# Nanobody design against a HicA family toxin

The target is a type II toxin-antitoxin system HicA family toxin from Desulfosarcina.

Target sequence: MLSTKWFSPTVKPVRRCRSETLSSSNCPLRSSMSVKRRDLVRYMEQHDFYLLREGANHAIYTNGTKIIPVKRHRQFDRITANELCKQAGIKPKF

Starting nanobody, numbered sequentially along the chain: QVQLQESGGGLVQAGGSLRLSCAASGNIRSIKAMGWYRQAPGKEREFVAAITINGETDYADSVKGRFTISRDNAKNTVYLQMNSLKPEDTAVYYCASFRDSYWGQGTQVTVSS

The predicted pose of the binder on its target:
């Protein structure tokens, strides 16, 4: 069956689903499946990254010391988003 | 407040080499990433290369393997070594500071066949 429906937007990682359903051990975490590109870019911009140039398949960001290619996907998996954060030298938070 | 001065342009035969320089002066504390754009007649300005203060680089696909960007932070100067030049590399080359959009006046590079 498809992913179950829903999460509350809390600051803490939810070790269990939002309170409203199911056995807590079986609730899928929607936020763990993908990271929106705009949220990743916003986080990078909060850490002094800005657009260096557009490429065919990537937008290239820099903070003046590092260069980070960001693919044009609307979404990234959490592992990819956090690896980008590590490459950028900022705390992985996804 | 920031002045960028290009030098090293000129006429060169295809297959030849040329080295451009860009010296930055003035209030240079905000300058981190620097690099080059170029503009051929009747075309839009295009990215060529960039270098960070730590020496990380980014190149346009059309120049990878032929051009090398470098910098000397003690002199606040960025260099573009252009090898294996082609007629399609003919353009005005502009030095740039990317965050604040400072530009030099440009230096002409002409590659004859």
């Amino acid at each position: 069956m498809l992913s179950t429906k829903w999460f509350s937007p809390t600051v803490k990682p939810v070790r269990r689903c939002r309170s409203e359903t199911l056995s807590s051990s079986n609730c899928p975490l929607r936020s763990s499946m993908s990271v929106k590109r705009r949220d990743l870019v916003r986080y990078m911009e909060q850490h002094d990254f800005y657009l260096l140039r557009e490429g065919a398949n990537h937008a290239i960001y820099t903070n003046g010391t590092k260069i980070i290619p960001v693919k044009r996907h609307r979404q990234f998996d959490r592992i990819t988003a956090n690896e980008l954060c590590k490459q950028a030298g900022i705390k992985p938070k996804f | 407040q920031v002045q960028l001065q290009e030098s090293g342009g000129g006429l060169v035969q295809a297959g030849g080499s040329l080295r451009l320089s860009c010296a930055a002066s003035g209030n240079i504390r905000s300058i981190k990433a620097m690099g080059w754009y170029r503009q051929a007649p009747g075309k839009e300005r295009e990215f060529v290369a960039a270098i960070t203060i730590n020496g990380e680089t980014d190149y346009a696909d059309s120049v990878k393997g032929r051009f090398t960007i470098s910098r000397d932070n003690a002199k606040n100067t960025v260099y573009l070594q252009m090898n294996s030049l082609k007629p399609e590399d003919t353009a005005v080359y502009y030095c740039a500071s990317f965050r604040d959009s400072y530009w030099g006046q440009g230096t002409q590079v002409t590659v004859s066949s």

All structures and changes in binding here are predicted, not measured.

Design 1. From what the model says, mutating E to Y at position 56 likely weakens binding greatly. In the parent, this CDR2 glutamate packs against target K66 and I67 and hydrogen bonds to the I67 backbone. A bulky, neutral ring may be a poor substitute beside the lysine, though the mutant has no reliable pose to inspect. The starting design remains the parent.

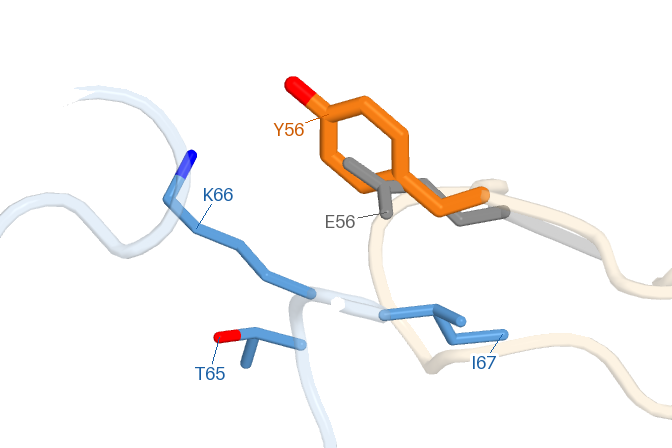
E to Y at position 56 near target T65, K66 and I67, with the old side chain gray, the new one orange and target residues blue. The close-ups each come from a single predicted structure, whose polar contacts are dashed; the discussion ignores those that don't recur across predictions.

Design 2. The predicted effect of T to S at position 52 and E to R at position 56, both in CDR2, is strongly negative. The parent's T52 lies against target G64, T65 and I67 and hydrogen bonds to the T65 backbone. Serine lacks its methyl group, while arginine could bring a positive charge near target K66. Either might hurt, and the model cannot place this binder with confidence. Neither is kept.

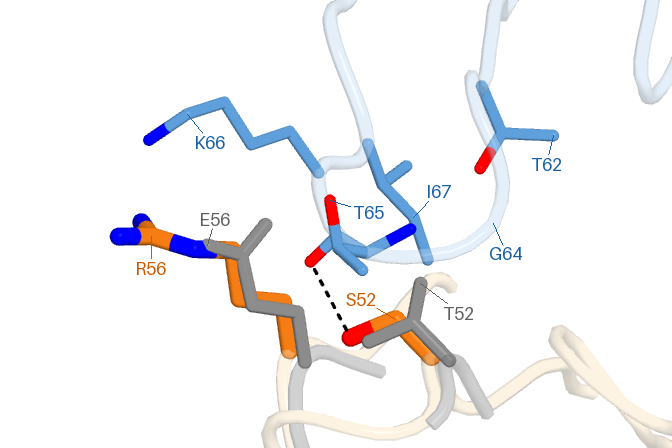
T to S at position 52 and E to R at position 56, with target G64, T65, K66 and I67.

Design 3. The modeled complex suggests that D to T at position 58 with Y to V at position 59 loosens binding relative to the parent. In CDR2, D58 forms a salt bridge with target R53 and packs against I67, whereas Y59 only grazes R53. Threonine cannot supply the charge, a plausible cause, but the pose is uncertain and the two mutations are not separated. The parent stays.

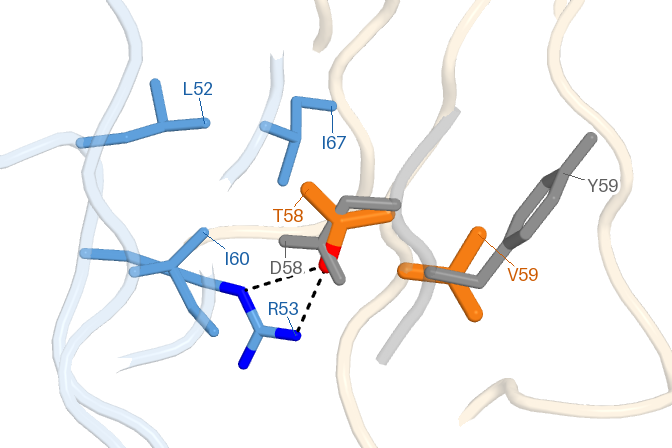
D to T at position 58 and Y to V at position 59, with target L52, R53, I60 and I67.

Design 4. After K to Y at position 32 and T to E at position 52, the binder is predicted to hold the target far more loosely than the parent does. K32, in CDR1, rests on target G64, which binder T52 also touches. Two bulkier replacements, one newly charged, may crowd this target loop. No dependable pose emerges, and both are dropped.

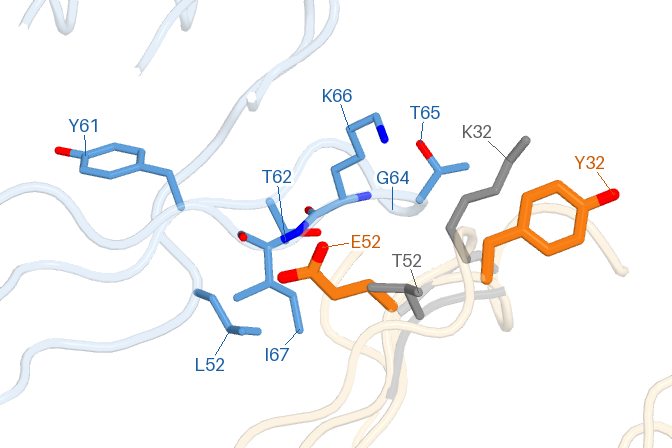
K to Y at position 32 and T to E at position 52, overlaid on the parent's pose near target G64, T65 and I67.

Design 5. According to the model, T to N at position 52 with R to H at position 99 likely diminishes binding sharply. Asparagine lacks the compact, branched shape that T52 sets against the target loop. In CDR3, histidine shortens the side chain that lies on target Y50. Without a trustworthy pose, neither can be singled out, and the parent is unchanged.

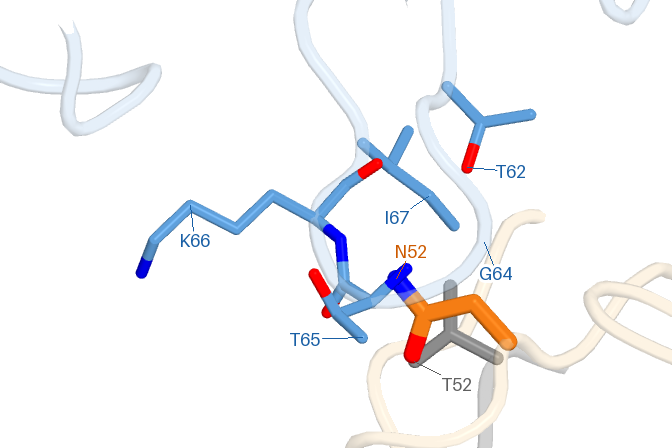
T to N at position 52, overlaid on the parent's pose near target G64, T65 and I67.

Design 6. The computed effect of N to G at position 54 and D to G at position 58 is strongly negative. The parent's N54 packs on target T65, and its D58 pairs with target R53. Two glycines remove those side chains and may make CDR2 floppier. The binder's placement becomes uncertain, and neither mutation is kept.

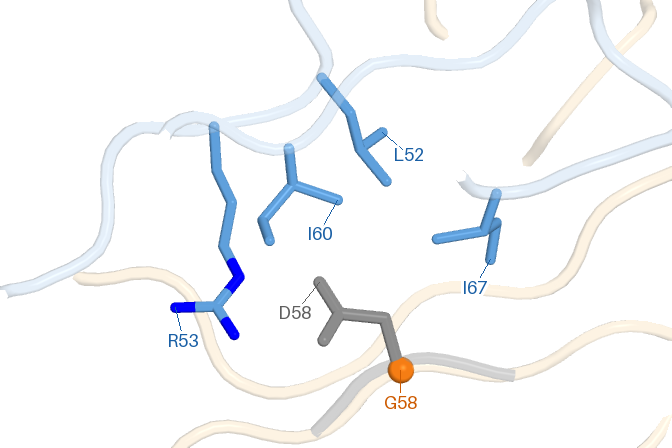
D to G at position 58, overlaid on the parent's pose near target L52, R53, I60 and I67.

Design 7. The modeled complex suggests that Y to D at position 59 leaves binding about the same as the parent's. Both residues only brush target R53, so the added negative charge apparently finds no partner. The parent stays.

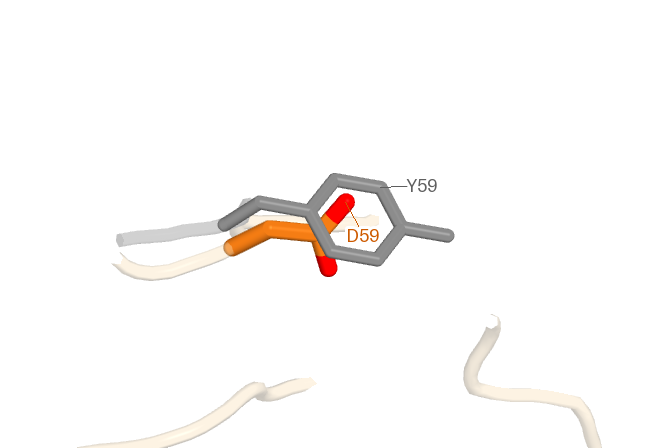
Y to D at position 59, with no target residue close enough to draw.

Design 8. After A to P at position 50 and I to L at position 53, the binder is expected to grip the target much more loosely. In the parent's CDR2, A50 touches target L52, while I53 packs on target T65 and makes a backbone-to-backbone hydrogen bond with G64. Proline could distort the start of CDR2, but the pose is unreliable and leucine may contribute too. Both are discarded.

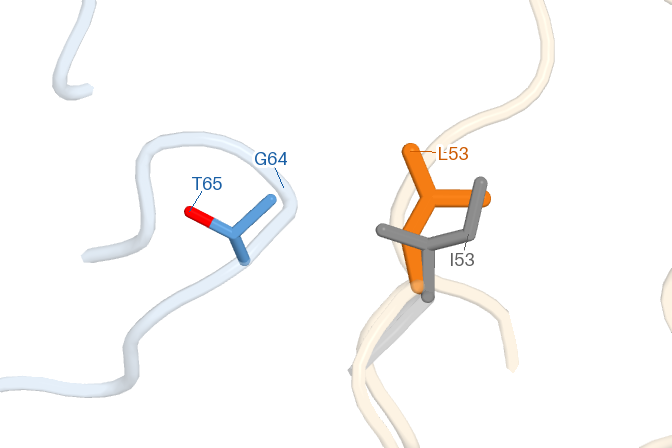
I to L at position 53, with target G64 and T65.

Design 9. From what the model says, T to S at position 52 with E to D at position 56 likely diminishes binding. The hydrogen bonds to the backbone of target T65 and I67 survive, but S52 no longer packs on target G64, and D56 no longer packs on target K66. Binder D58 picks up target I60. The smaller side chains seem to preserve the polar contacts while covering less of the loop. The parent stays.

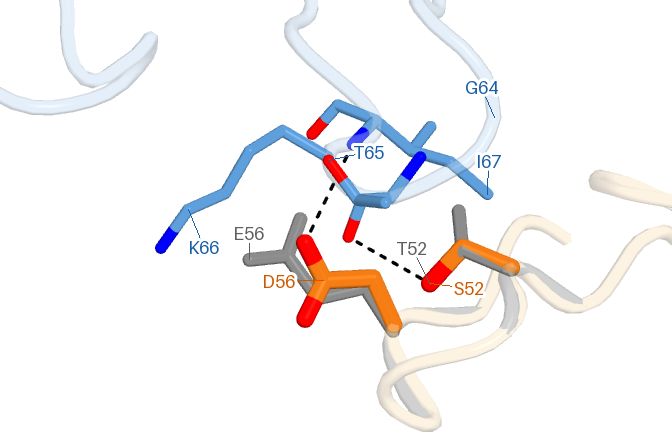
T to S at position 52 and E to D at position 56, with the parent overlaid on the new pose near target G64, T65, K66 and I67.

Design 10. The predicted effect of N to A at position 54 with Y to D at position 59 is positive. A54 packs on target T65 as asparagine did, D59 still only skims target R53, and binder I53 loses its contact with T65. Since D59 alone was neutral in design 7, alanine is the likelier source of the gain. It may spare a polar amide the cost of shedding water, though the contacts show no clear cause. This design becomes the parent, with both mutations.

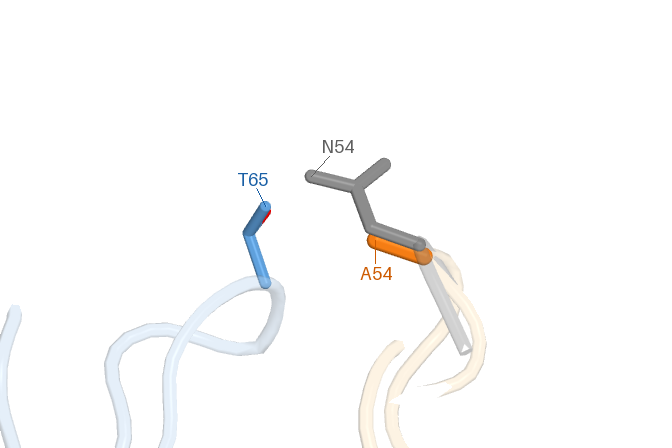
N to A at position 54, beside target T65.

Design 11. The modeled complex suggests that A to V at position 33 tightens binding greatly. This CDR1 alanine sits at the edge of contact with target Y50, T62 and G64. Valine packs against G64, while binder A50 loses touch with target L52. Glycine leaves its backbone exposed, and valine's two methyl groups probably fill a gap beside it. V33 is carried forward in the new parent.

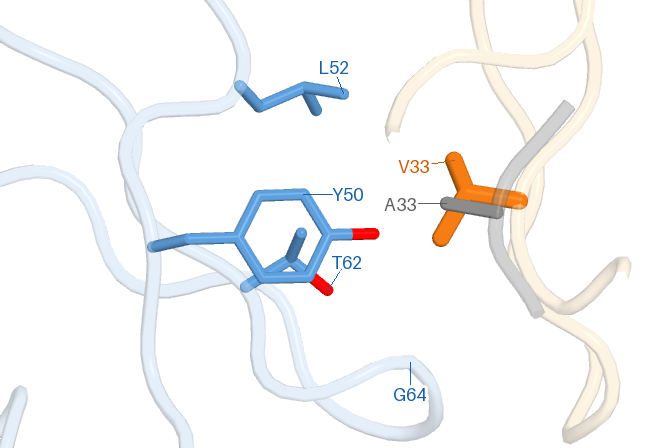
A to V at position 33, with target Y50, L52, T62 and G64.

Design 12. After S to K at position 101, the binder is predicted to hold the target about as tightly as the parent does. Neither residue at this CDR3 position makes lasting contact with the target, which fits the neutral result. The parent is unchanged.

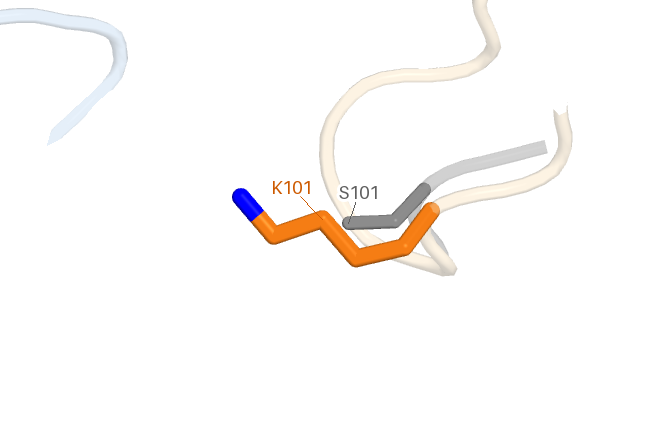
S to K at position 101, with no target residue within drawing range.

Design 13. According to the model, D to P at position 100 with S to K at position 101 likely enhances binding. Neither position touches the target steadily, before or after, but binder A50 regains target L52. K101 alone was neutral, which points to proline, by itself or with the lysine. It may stiffen CDR3 next to F98 and R99, which lie on target L52 and Y50, respectively. Both mutations enter the parent.

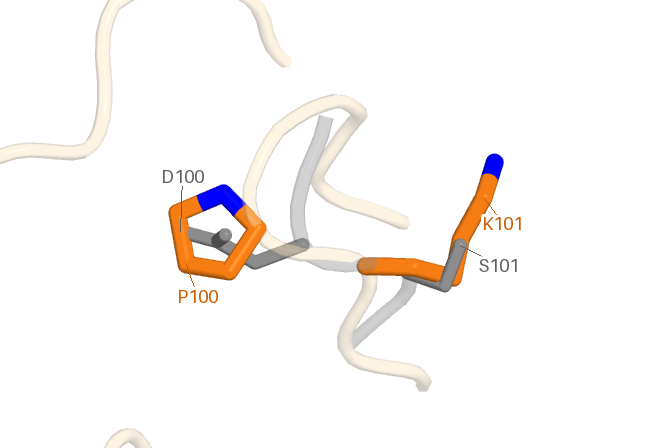
D to P at position 100 and S to K at position 101, with no target residue close enough to draw.

Design 14. The computed effect of D to Y at position 58 and R to F at position 99 is strongly negative. The parent's D58 bridges to target R53 and packs on I60 and I67, and its R99 lies on target Y50. Both charges give way to aromatic rings, and no convincing pose results. Losing the salt bridge is a plausible cause, though F99 may share in it. Neither is kept.

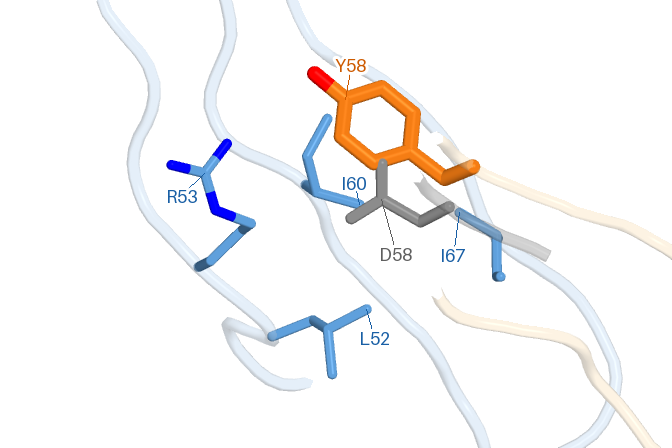
D to Y at position 58, with target L52, R53, I60 and I67.

Design 15. The modeled complex suggests that K to L at position 32 with D to E at position 58 leaves binding essentially unchanged. Leucine packs on target G64 as lysine did. Glutamate preserves the salt bridge with target R53 and the contacts with I60 and I67, and adds packing on L52 and R53. Unless the two effects cancel, position 58 accepts either acid and position 32 needs no charge. The parent stays.

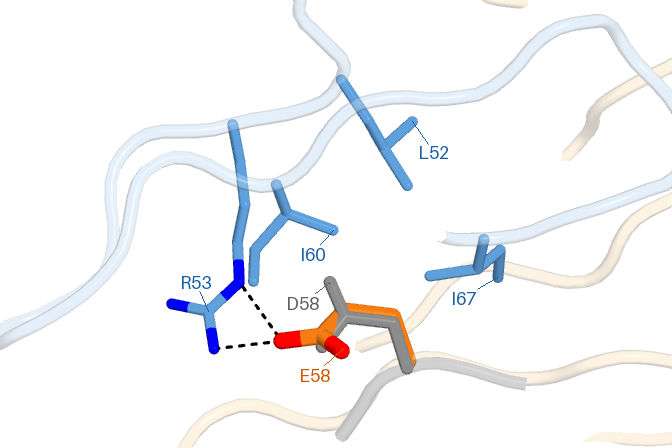
D to E at position 58, with target L52, R53, I60 and I67.

Design 16. After T to I at position 57, the binder is expected to hold on about as tightly as the parent does. Both CDR2 residues only graze target I67, so the added hydrophobic surface seems to go unused. Binder D58 gains packing on target R53, and binder A50 loses target L52. The mutation is not kept.

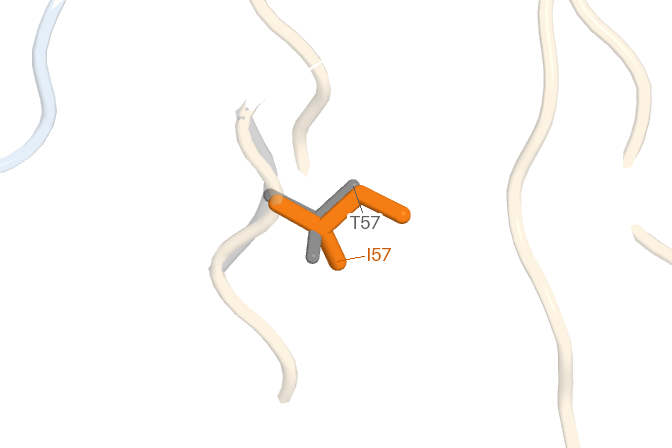
T to I at position 57, with no target residue near enough to show.

Design 17. From what the model says, V to I at position 33 likely diminishes binding. Isoleucine keeps the contact with target G64 and also reaches L52 and T62. More contact need not mean a better fit, and the extra carbon may overfill a space that suits valine. The parent retains V33.

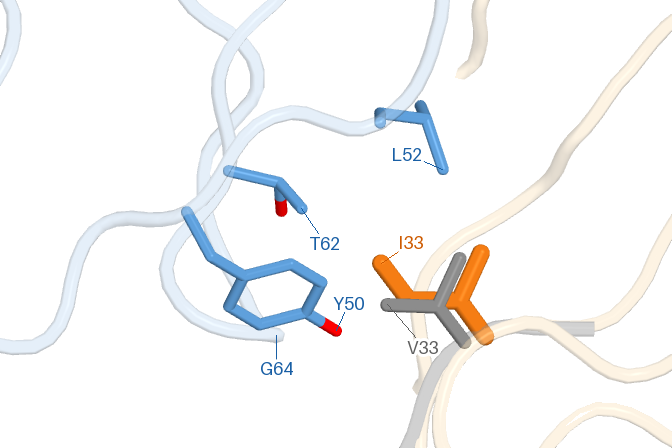
V to I at position 33, with target Y50, L52, T62 and G64.

Design 18. The predicted effect of I to Y at position 53 and R to D at position 99 is negative. Y53 keeps the backbone hydrogen bond with target G64, and D99 still touches target Y50. Binder A50 loses target L52, but that also happened without harm in designs 11 and 16, so the contacts explain little. Aspartate may suit an aromatic neighbor less well than arginine, although the mutations are not tested apart. Both are dropped.

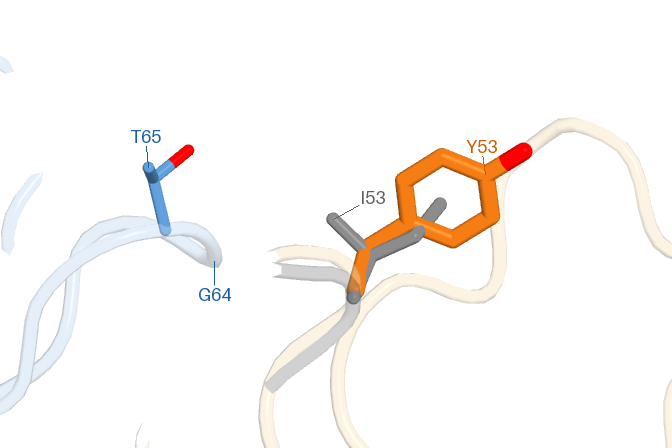
I to Y at position 53, with target G64 and T65.

Design 19. The modeled complex suggests that D to W at position 58 loosens binding greatly. Tryptophan packs on target I60, I67 and P69, but the salt bridge with target R53 disappears, as does the contact between binder A50 and target L52. A large hydrophobic ring apparently cannot replace the charge pair. The parent stays.

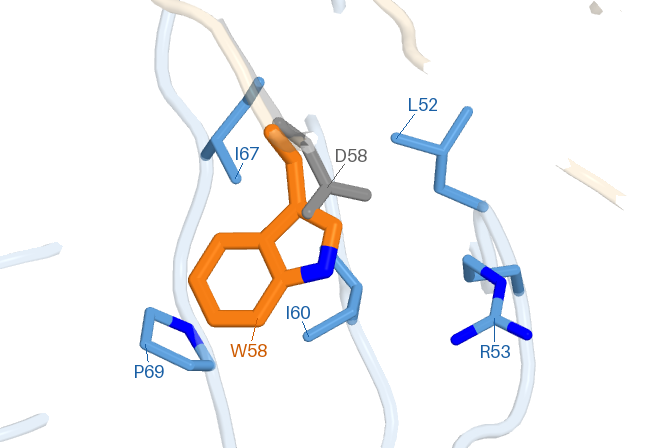
D to W at position 58, with target L52, R53, I60, I67 and P69.

The best overall is design 13, which carries V33, A54, D59, P100 and K101. It has a confidently modeled interface and is predicted to bind far better than the starting nanobody.

Final sequence: QVQLQESGGGLVQAGGSLRLSCAASGNIRSIKVMGWYRQAPGKEREFVAAITIAGETDDADSVKGRFTISRDNAKNTVYLQMNSLKPEDTAVYYCASFRPKYWGQGTQVTVSS

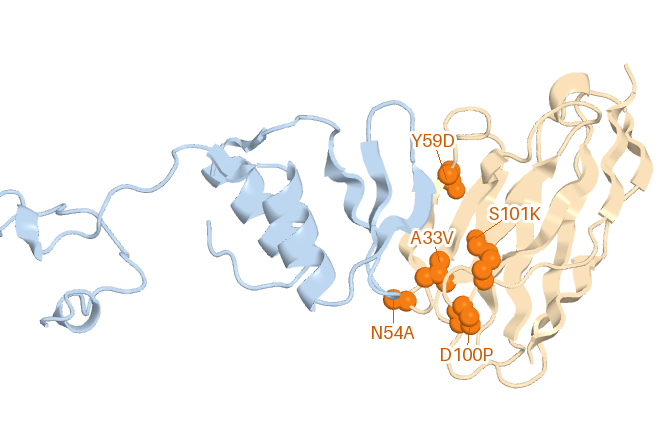
The final complex, with the target pale blue, the binder pale orange and side chains that differ from the start as orange spheres.

The predictions favor a binder that fits closely along the target's G64 to I67 stretch and offers an acid to target R53. Binder position 58 supplies that acid, as aspartate or apparently glutamate, and every design that removes it is predicted to bind less well. Binder T52 and E56 hydrogen bond to the target backbone at T65 and I67, and I53 pairs its backbone with target G64. No design replacing any of those three matches its parent, though most carry a second mutation.

Beside target G64, the model prefers valine at binder position 33 to both alanine and isoleucine. It also appears to favor a small alanine at 54, against target T65, and proline at 100, away from direct contact. Binder F47, A50, F98 and R99 cover target R53, L52 and Y50, and the results give no reason to change them. Positions 32, 57, 59 and 101 look tolerant of the substitutions tried. The predictions argue against aromatic rings at 56 or 58, against shortening 52 and 56 together, and against adding bulk merely to touch more of the target.